The surface covered by this nanobody, on a GntR family transcriptional regulator, consists of nonpolar side chains from neighboring helices and a connecting loop that carries several charged residues.

Target sequence: MLFRVDPASSVPLGDQIAACVRGALADGSAEPGERLPAARELADSLGVNVHTVLRGYQRLREEGLIELRRGRGAVIVPGVAAPDRARLVSRLREAAAEARELGLTEAEFLELARTSLS

Starting nanobody: EVQLVESGGGLVQPGRSLTLSCAASGFISRRAIFGWYRQAPGKQRELVAAIQGGSTYYADSVKGRFTISRDNAKNSIYLQMNSLRPEDTALYYCARAFFFSGVYVASVWGQGTQVTVSS

The predicted pose of the binder on its target:
């Protein structure tokens, strides 16, 4: 499913950008080891502040899906596991949204996750 | 890393056809997005056509005249340009692109091939 950046959405623009990258990795339109567009190029093309793109790229880095390389910018983590990791992160974000709807605290959600791994 | 090399440009008369080729080296996913862009003298680079799998996009100015295609076996992307007009004169670039919120954004460019349409 193609994610669109929507300034009118309640979802922060940086999170929308991150979701686009995860979706591209999951469906194979982006590959492990590929370079993403430069943050300024993407920001200019989308008509958003470059900080918004950088927050999205930082989220992806925290999730282990991209890395910063000197002279290369944002690069998708190499290796065959990256598409599956992107799918896992997407599922976790969906589950977290459901947990918030149910009124779970962060501690309660983390305990469910911990129990699920045992 | 993907590297892109365009060929097939040249000087042609209005109403004639040309086929541009883009040889891609390195990694190529069947689902990767590729585009053809052009830049006329004194103008901004503009997207002309894009392809992802079987899906295509065309700028209004070329719709019905240009066809983008991809040969996965040859790692090549083609632009068939029919009914050429003087305003199609430009440096044509092949690009590896990503799609964000209705916009194609290039991450890798070729060096370009010149197309000149003149009497």
């Amino acid at each position: 499913m193609l994610f669109r950046v929507d300034p009118a959405s309640s979802v922060p623009l940086g999170d929308q950008i991150a979701a686009c990258v995860r979706g591209a990795l999951a469906d194979g339109s982006a590959e492990p080891g590929e370079r993403l567009p430069a943050a300024r190029e993407l920001a200019d093309s989308l008509g958003v502040n470059v900080h918004t793109v950088l927050r999205g790229y930082q989220r992806l880095r925290e999730e282990g899906l991209i890395e910063l390389r000197r002279g290369r910018g944002a690069v998708i983590v190499p290796g065959v596991a990256a598409p599956d990791r992107a799918r896992l992160v997407s599922r976790l974000r969906e589950a977290a949204a459901e947990a918030r709807e149910l009124g779970l605290t962060e501690a309660e959600f983390l305990e469910l996750a911990r129990t699920s791994l045992s | 890393e993907v590297q892109l090399v365009e060929s097939g440009g040249g000087l042609v008369q209005p109403g004639r056809s040309l086929t541009l080729s883009c040889a891609a080296s390195g990694f190529i996913s069947r689902r990767a997005i590729f585009g053809w862009y052009r830049q006329a003298p004194g103008k901004q680079r503009e997207l002309v056509a894009a392809i992802q799998g079987g899906s295509t996009y065309y700028a209004d100015s070329v719709k019905g005249r240009f066809t983008i295609s991809r040969d996965n076996a040859k790692n090549s992307i083609y632009l068939q340009m029919n009914s050429l007009r003087p305003e199609d004169t430009a440096l044509y670039y092949c690009a590896r692109a990503f799609f964000f919120s209705g916009v194609y954004v290039a991450s890798v460019w070729g060096q370009g091939t010149q197309v000149t349409v003149s009497s």

Residues are numbered sequentially along each chain, not by an antibody scheme. All structures and effects on binding were computed rather than measured, with each verdict reflecting how a structure prediction model rated the interface.

At the outset, the nanobody's CDR3 lay across the helices and part of the loop, while CDR1 met the target between Asp27 and Glu34. Each variant was built from the working design, meaning the best so far, and compared with it.

## Variant 1: R96Y and V105K

In CDR3, Arg96 formed a salt bridge with target Glu34 and a hydrogen bond to the backbone of target Ser29, while Val105 rested against the target's Pro37, Leu42 and Ser45. With tyrosine and lysine in their places, predicted affinity fell sharply. The model could not place the nanobody reliably. Losing the salt bridge or bringing a charge onto a largely nonpolar patch could each explain this.

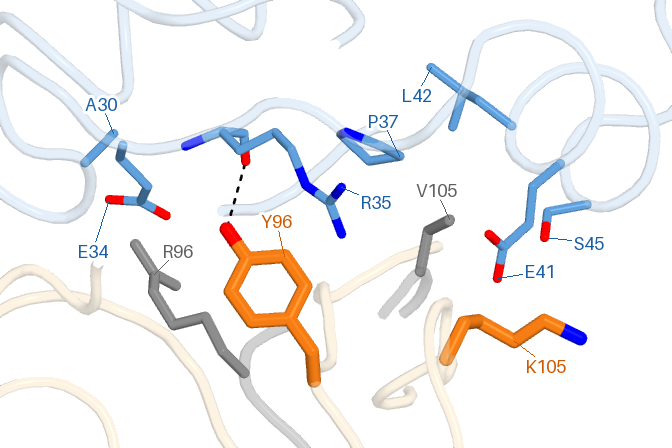
R96Y and V105K near target Glu34, Pro37, Leu42 and Ser45, with old side chains gray, new ones orange and target residues blue. Here and below, any dashes link polar atoms that lie close in one sampled model; the text goes by what most predictions agree on, which may be fewer bonds.

## Variant 2: R96K and F100M

Lysine replaced Arg96, the partner of target Glu34, and methionine replaced CDR3's Phe100, which sat among target Cys20, Val21, Pro37, Leu42 and Leu46. This variant was less likely to bind, by the model. No dependable pose emerged. Lysine keeps the charge without arginine's hydrogen-bonding geometry, and methionine stays nonpolar without the ring, so either difference may have mattered.

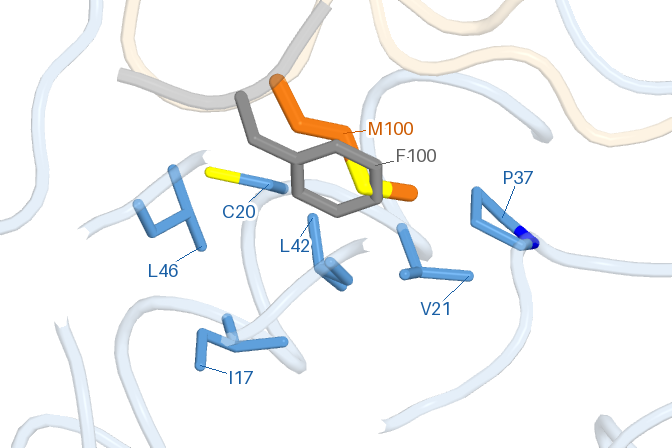
F100M among target Ile17, Cys20, Val21, Pro37, Leu42 and Leu46.

## Variant 3: F99L

Phe99 in CDR3, which leaned on target Leu2, became leucine. The result was superior by the score and became the working design. Leu99 only grazed target Cys20, so its own contacts do not explain the gain. A smaller side chain may have let CDR3 settle differently: in this design, Phe100 also reached target Ile17, and Ser107 hydrogen-bonded to the target's loop.

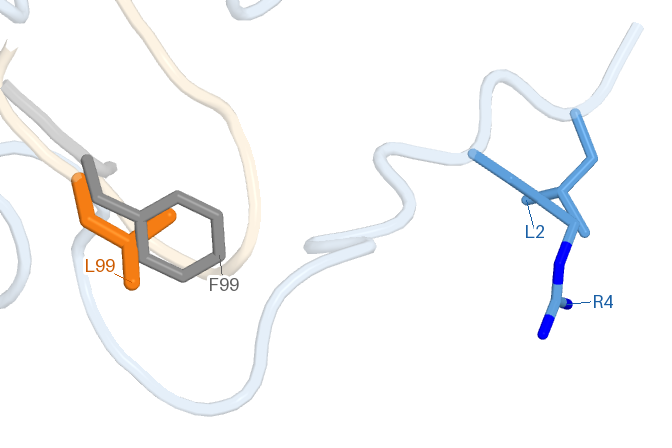
F99L beside target Leu2 and Arg4.

## Variant 4: S107K

Ser107 in CDR3 lay against target Leu36 and Pro37 and hydrogen-bonded to the backbone of target Arg35. Lysine here made the nanobody far less likely to bind, by the model. Its position on the target became uncertain, probably because a long, charged side chain cannot fit where serine sat so close to the loop.

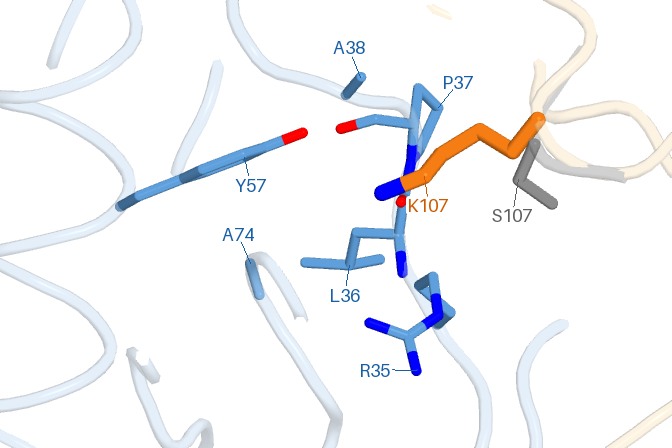
S107K, overlaid on the working design's pose, near target Arg35, Leu36 and Pro37.

## Variant 5: R31H and S107W

Arg31 in CDR1 hydrogen-bonded to the backbone of target Asp27 and touched target Ser29. It became histidine, while Ser107, beside target Leu36 and Pro37, became tryptophan. Predicted affinity dropped steeply, and there was no trustworthy structure to inspect. Crowding at binder position 107 would fit the lysine result too, although this pair alone could not separate the two substitutions.

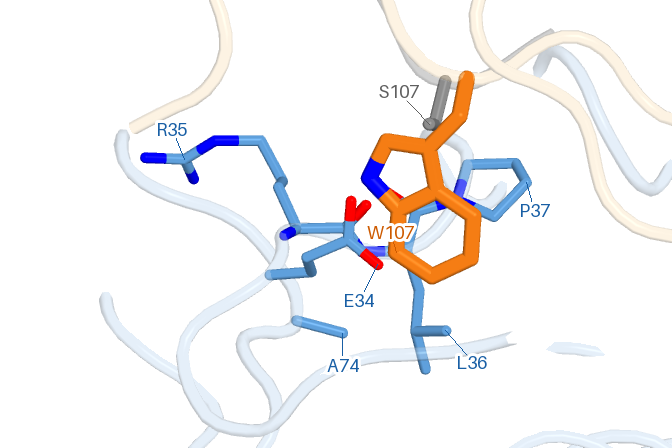
S107W, overlaid on the working design's pose, near target Arg35, Leu36 and Pro37.

## Variant 6: F100Y

This substitution added a hydroxyl to Phe100, whose ring was surrounded by target Ile17, Cys20, Val21, Pro37, Leu42 and Leu46. By the score, the variant was far inferior. The model found no convincing placement for it. Burying a hydroxyl takes both room and the loss of bound water, costs that this nonpolar pocket probably could not repay.

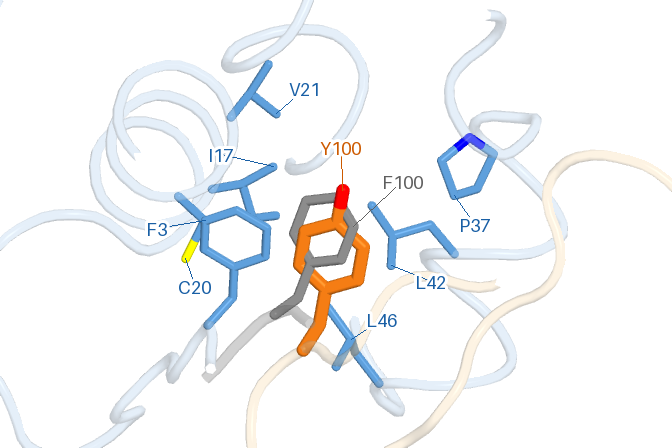
F100Y among target Ile17, Cys20, Val21, Pro37, Leu42 and Leu46.

## Variant 7: I28V and S29A

In CDR1, Ile28 had no consistent contact with the target, while the binder's Ser29 lay against target Glu31 and hydrogen-bonded to it and to the backbone of target Gly28. Valine and alanine left predicted affinity about level, and neither was kept. Val28 likewise found no steady partner, and Ala29 touched Glu31 without the hydrogen bonds. Elsewhere, binder Phe27 gained contact with target Glu34, while binder Arg31 and Ser107 lost some of theirs. The hydrogen bonds of binder Ser29 thus appeared dispensable.

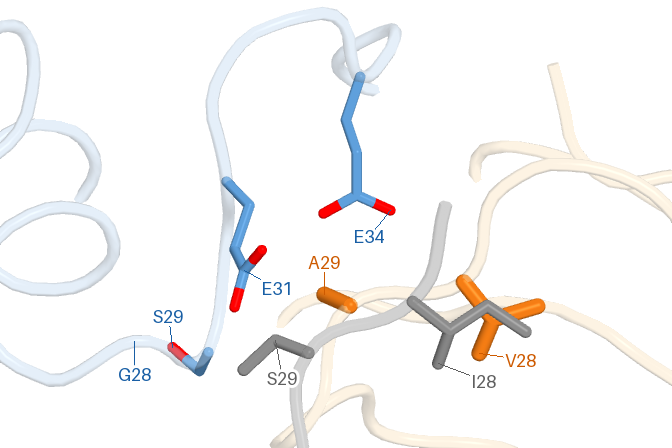
I28V and S29A near target Gly28, Ser29, Glu31 and Glu34.

## Variant 8: S29Y

The same binder serine, bonded to target Gly28 and Glu31, next became tyrosine. Predicted affinity fell. Tyr29 lay against target Glu31 and Glu34 without either hydrogen bond, and binder Phe27 lost contact with Glu31, although binder Arg31 gained a salt bridge to target Asp27. Since alanine had given up the same bonds at no apparent cost, the ring's bulk was the likelier cause.

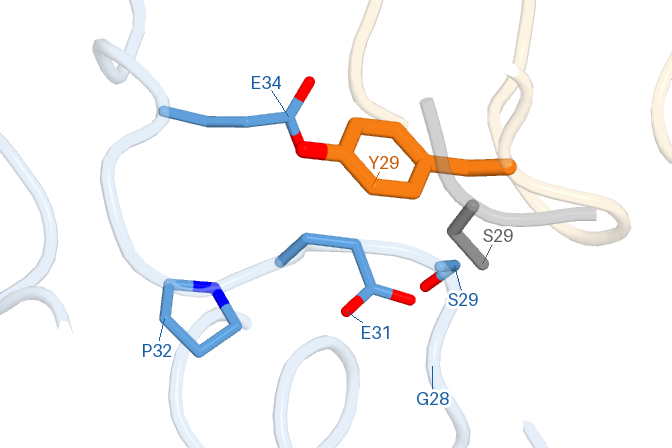
S29Y near target Gly28, Glu31, Pro32 and Glu34.

## Variant 9: R31W

Tryptophan replaced the binder's Arg31, which touched target Ser29 and bonded to the backbone of target Asp27. The model judged this variant less likely to bind. Trp31 made neither contact and rested on target Gly28 instead. A large, rigid ring may be a poor match for this polar spot at the end of a helix.

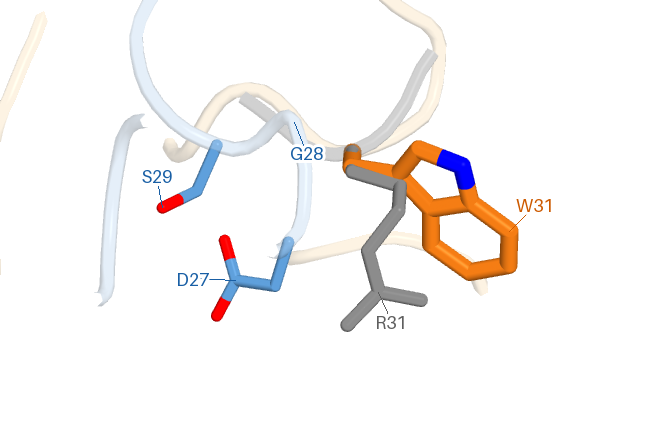
R31W beside target Asp27, Gly28 and Ser29.

## Variant 10: A32K and R96H

Ala32 in CDR1 only brushed target Ser29, whereas Arg96 bonded to that residue's backbone and paired with target Glu34. Changing them to lysine and histidine gave a design far inferior by the score. Lys32 formed a salt bridge with target Glu31, but His96 merely touched Glu34. The binder's Ser29 also lost its bond to target Gly28 and its packing against Glu31, and its Val103 parted from target Leu46. The new salt bridge may not have made up for arginine's interactions, or the lysine may itself have been disruptive.

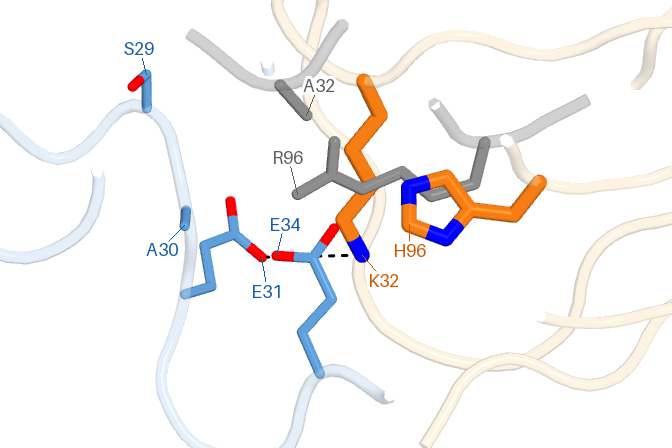
A32K and R96H near target Ser29, Ala30, Glu31 and Glu34.

## Variant 11: S101I and S107A

Ser101 in CDR3, in faint contact with target Cys20, became isoleucine. Ser107, bonded to the backbone of target Arg35 and lying against Leu36 and Pro37, became alanine. Predicted affinity rose, and both substitutions joined F99L in the working design. Ile101 lightly touched target Leu13, Gln16, Ile17 and Cys20, while Ala107 kept the packing without the hydrogen bond. Extra nonpolar surface along the helix may have helped, as may a compact methyl group against the loop, but neither was tested alone.

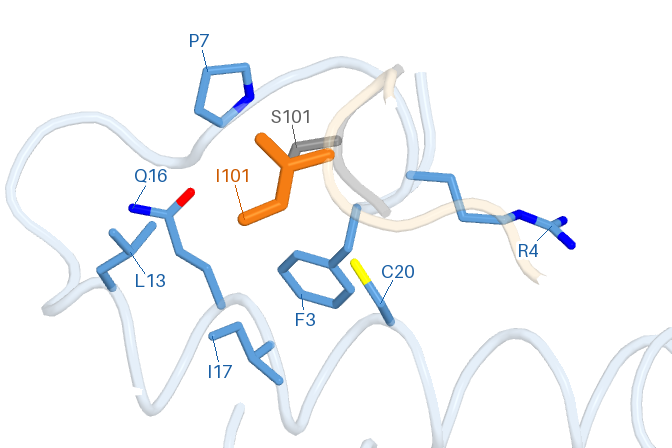
S101I near target Leu13, Gln16, Ile17 and Cys20.

## Variant 12: F98P

Phe98 in CDR3 covered Ala30, Leu36 and Pro37 of the target's loop. With proline there, the nanobody was much less likely to bind, by the model, and its pose was unresolved. Proline both removes the aromatic surface and restricts the backbone, so it may have cost direct packing and also distorted CDR3.

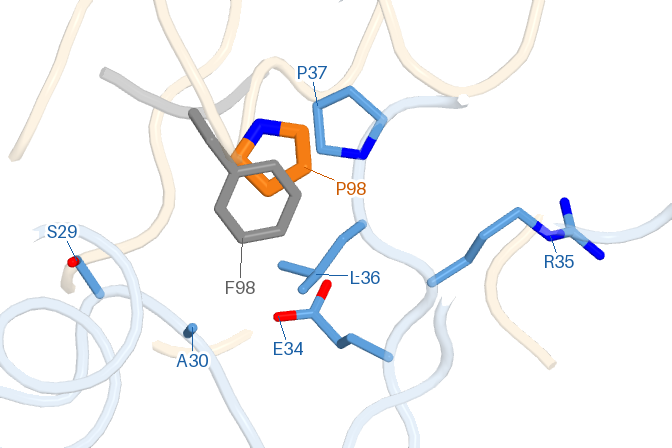
F98P, overlaid on the working design's pose, near target Ala30, Leu36 and Pro37.

## Variant 13: R31H

The binder's Arg31, now touching target Gly28 and Ser29 and still bonded to the Asp27 backbone, was changed to histidine on its own. The score hardly moved, and arginine stayed. His31 retained only the contact with target Ser29, suggesting that the hydrogen bond contributed little. This also pointed to S107W as the main problem in variant 5, although the working design had changed since then.

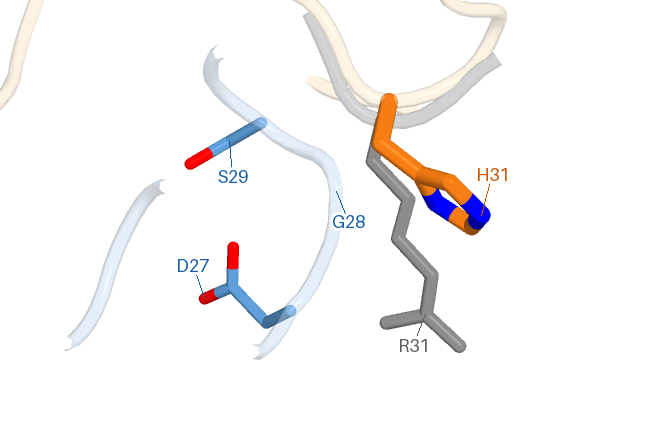
R31H beside target Asp27, Gly28 and Ser29.

## Variant 14: V105F and V108E

In CDR3, Val105 nestled against target Pro37, Glu41, Leu42 and Ser45, while Val108 made no lasting contact. Substituting phenylalanine and glutamate caused a large fall in predicted affinity. The complex was too uncertain for new contacts to be read. A site sized for valine would explain both this result and the earlier one with lysine, but each variant carried a second substitution, and Glu108 might have altered the shape of CDR3.

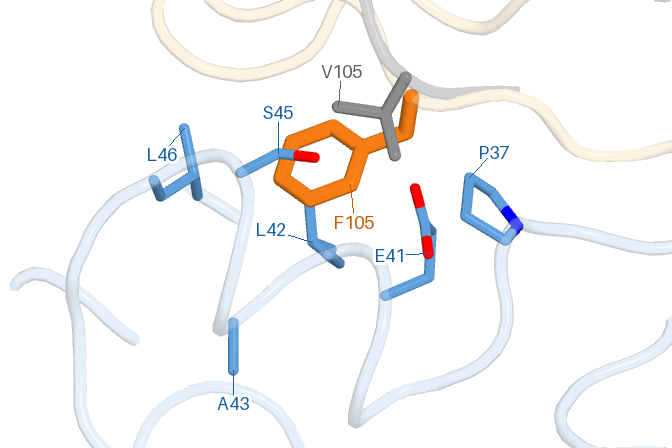
V105F, overlaid on the working design's pose, near target Pro37, Glu41, Leu42 and Ser45.

## Variant 15: R31N

Asparagine took the place of binder Arg31, which contacted target Asp27, Gly28 and Ser29. By the model, the variant was about as likely to bind as the working design, and it was not carried forward. Asn31 preserved the bond to the Asp27 backbone and the contact with target Ser29. Together with histidine and tryptophan, it suggested that this position accepts various polar side chains more readily than a bulky, mostly nonpolar one.

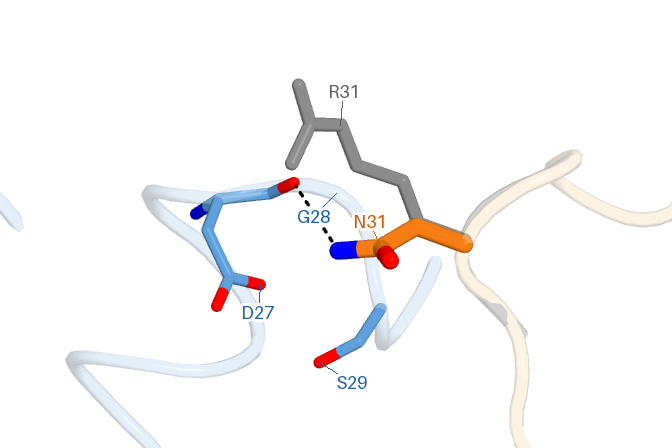
R31N beside target Asp27, Gly28 and Ser29.

## Variant 16: S29N and F100Y

The binder's Ser29, bonded to the backbone of target Gly28 and touching Glu31, became asparagine, while Phe100, in the pocket between the target's helices, became tyrosine. The pair proved far inferior by the score. Asn29 kept serine's contacts and added a hydrogen bond to Glu31. Tyr100 hydrogen-bonded to target Tyr57 but lost contact with Cys20, and binder Leu99 and Ile101 gained contacts with target Leu2 and Val5, respectively. Because F100Y had fared badly alone, it was the likely cause, and finding a partner for its hydroxyl apparently did not offset the cost of burying it.

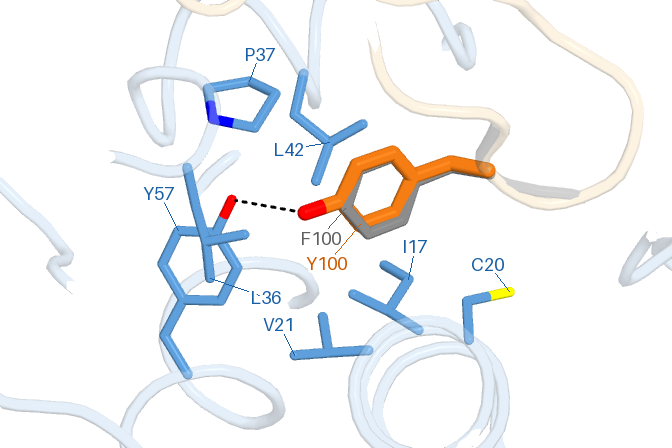
F100Y among target Ile17, Cys20, Val21, Pro37, Leu42 and Tyr57.

## The resulting design

The best design overall was variant 11, carrying F99L, S101I and S107A. Its predicted affinity was far above that of the starting nanobody, and its interface was modelled with confidence.

Final nanobody: EVQLVESGGGLVQPGRSLTLSCAASGFISRRAIFGWYRQAPGKQRELVAAIQGGSTYYADSVKGRFTISRDNAKNSIYLQMNSLRPEDTALYYCARAFLFIGVYVAAVWGQGTQVTVSS

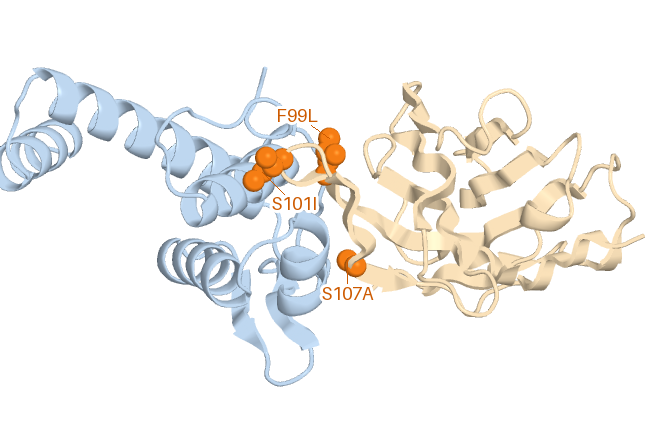
The whole final complex, with the target pale blue, the binder pale orange and the side chains changed by F99L, S101I and S107A as orange spheres.

Against this target, the predictions favor an interface carried by CDR3. They prefer phenylalanine at binder position 100, in the nonpolar pocket, and at 98, over the target's loop. They also support keeping Arg96 paired with target Glu34 and a compact Val105 against target Pro37 and Leu42, though these two were only changed alongside other residues. Leucine is favored over phenylalanine at 99, as is the combination of isoleucine at 101 and a small alanine at 107 over the original serines. CDR1 appears more tolerant, accepting serine or alanine at 29 and arginine, histidine or asparagine at 31.

The predictions argue against tyrosine at binder position 100, proline at 98, large side chains at 107 and probably 105, and bulky aromatics such as tyrosine at 29 or tryptophan at 31. On the whole, they favor a close nonpolar fit in CDR3 over additional hydrogen bonds or salt bridges.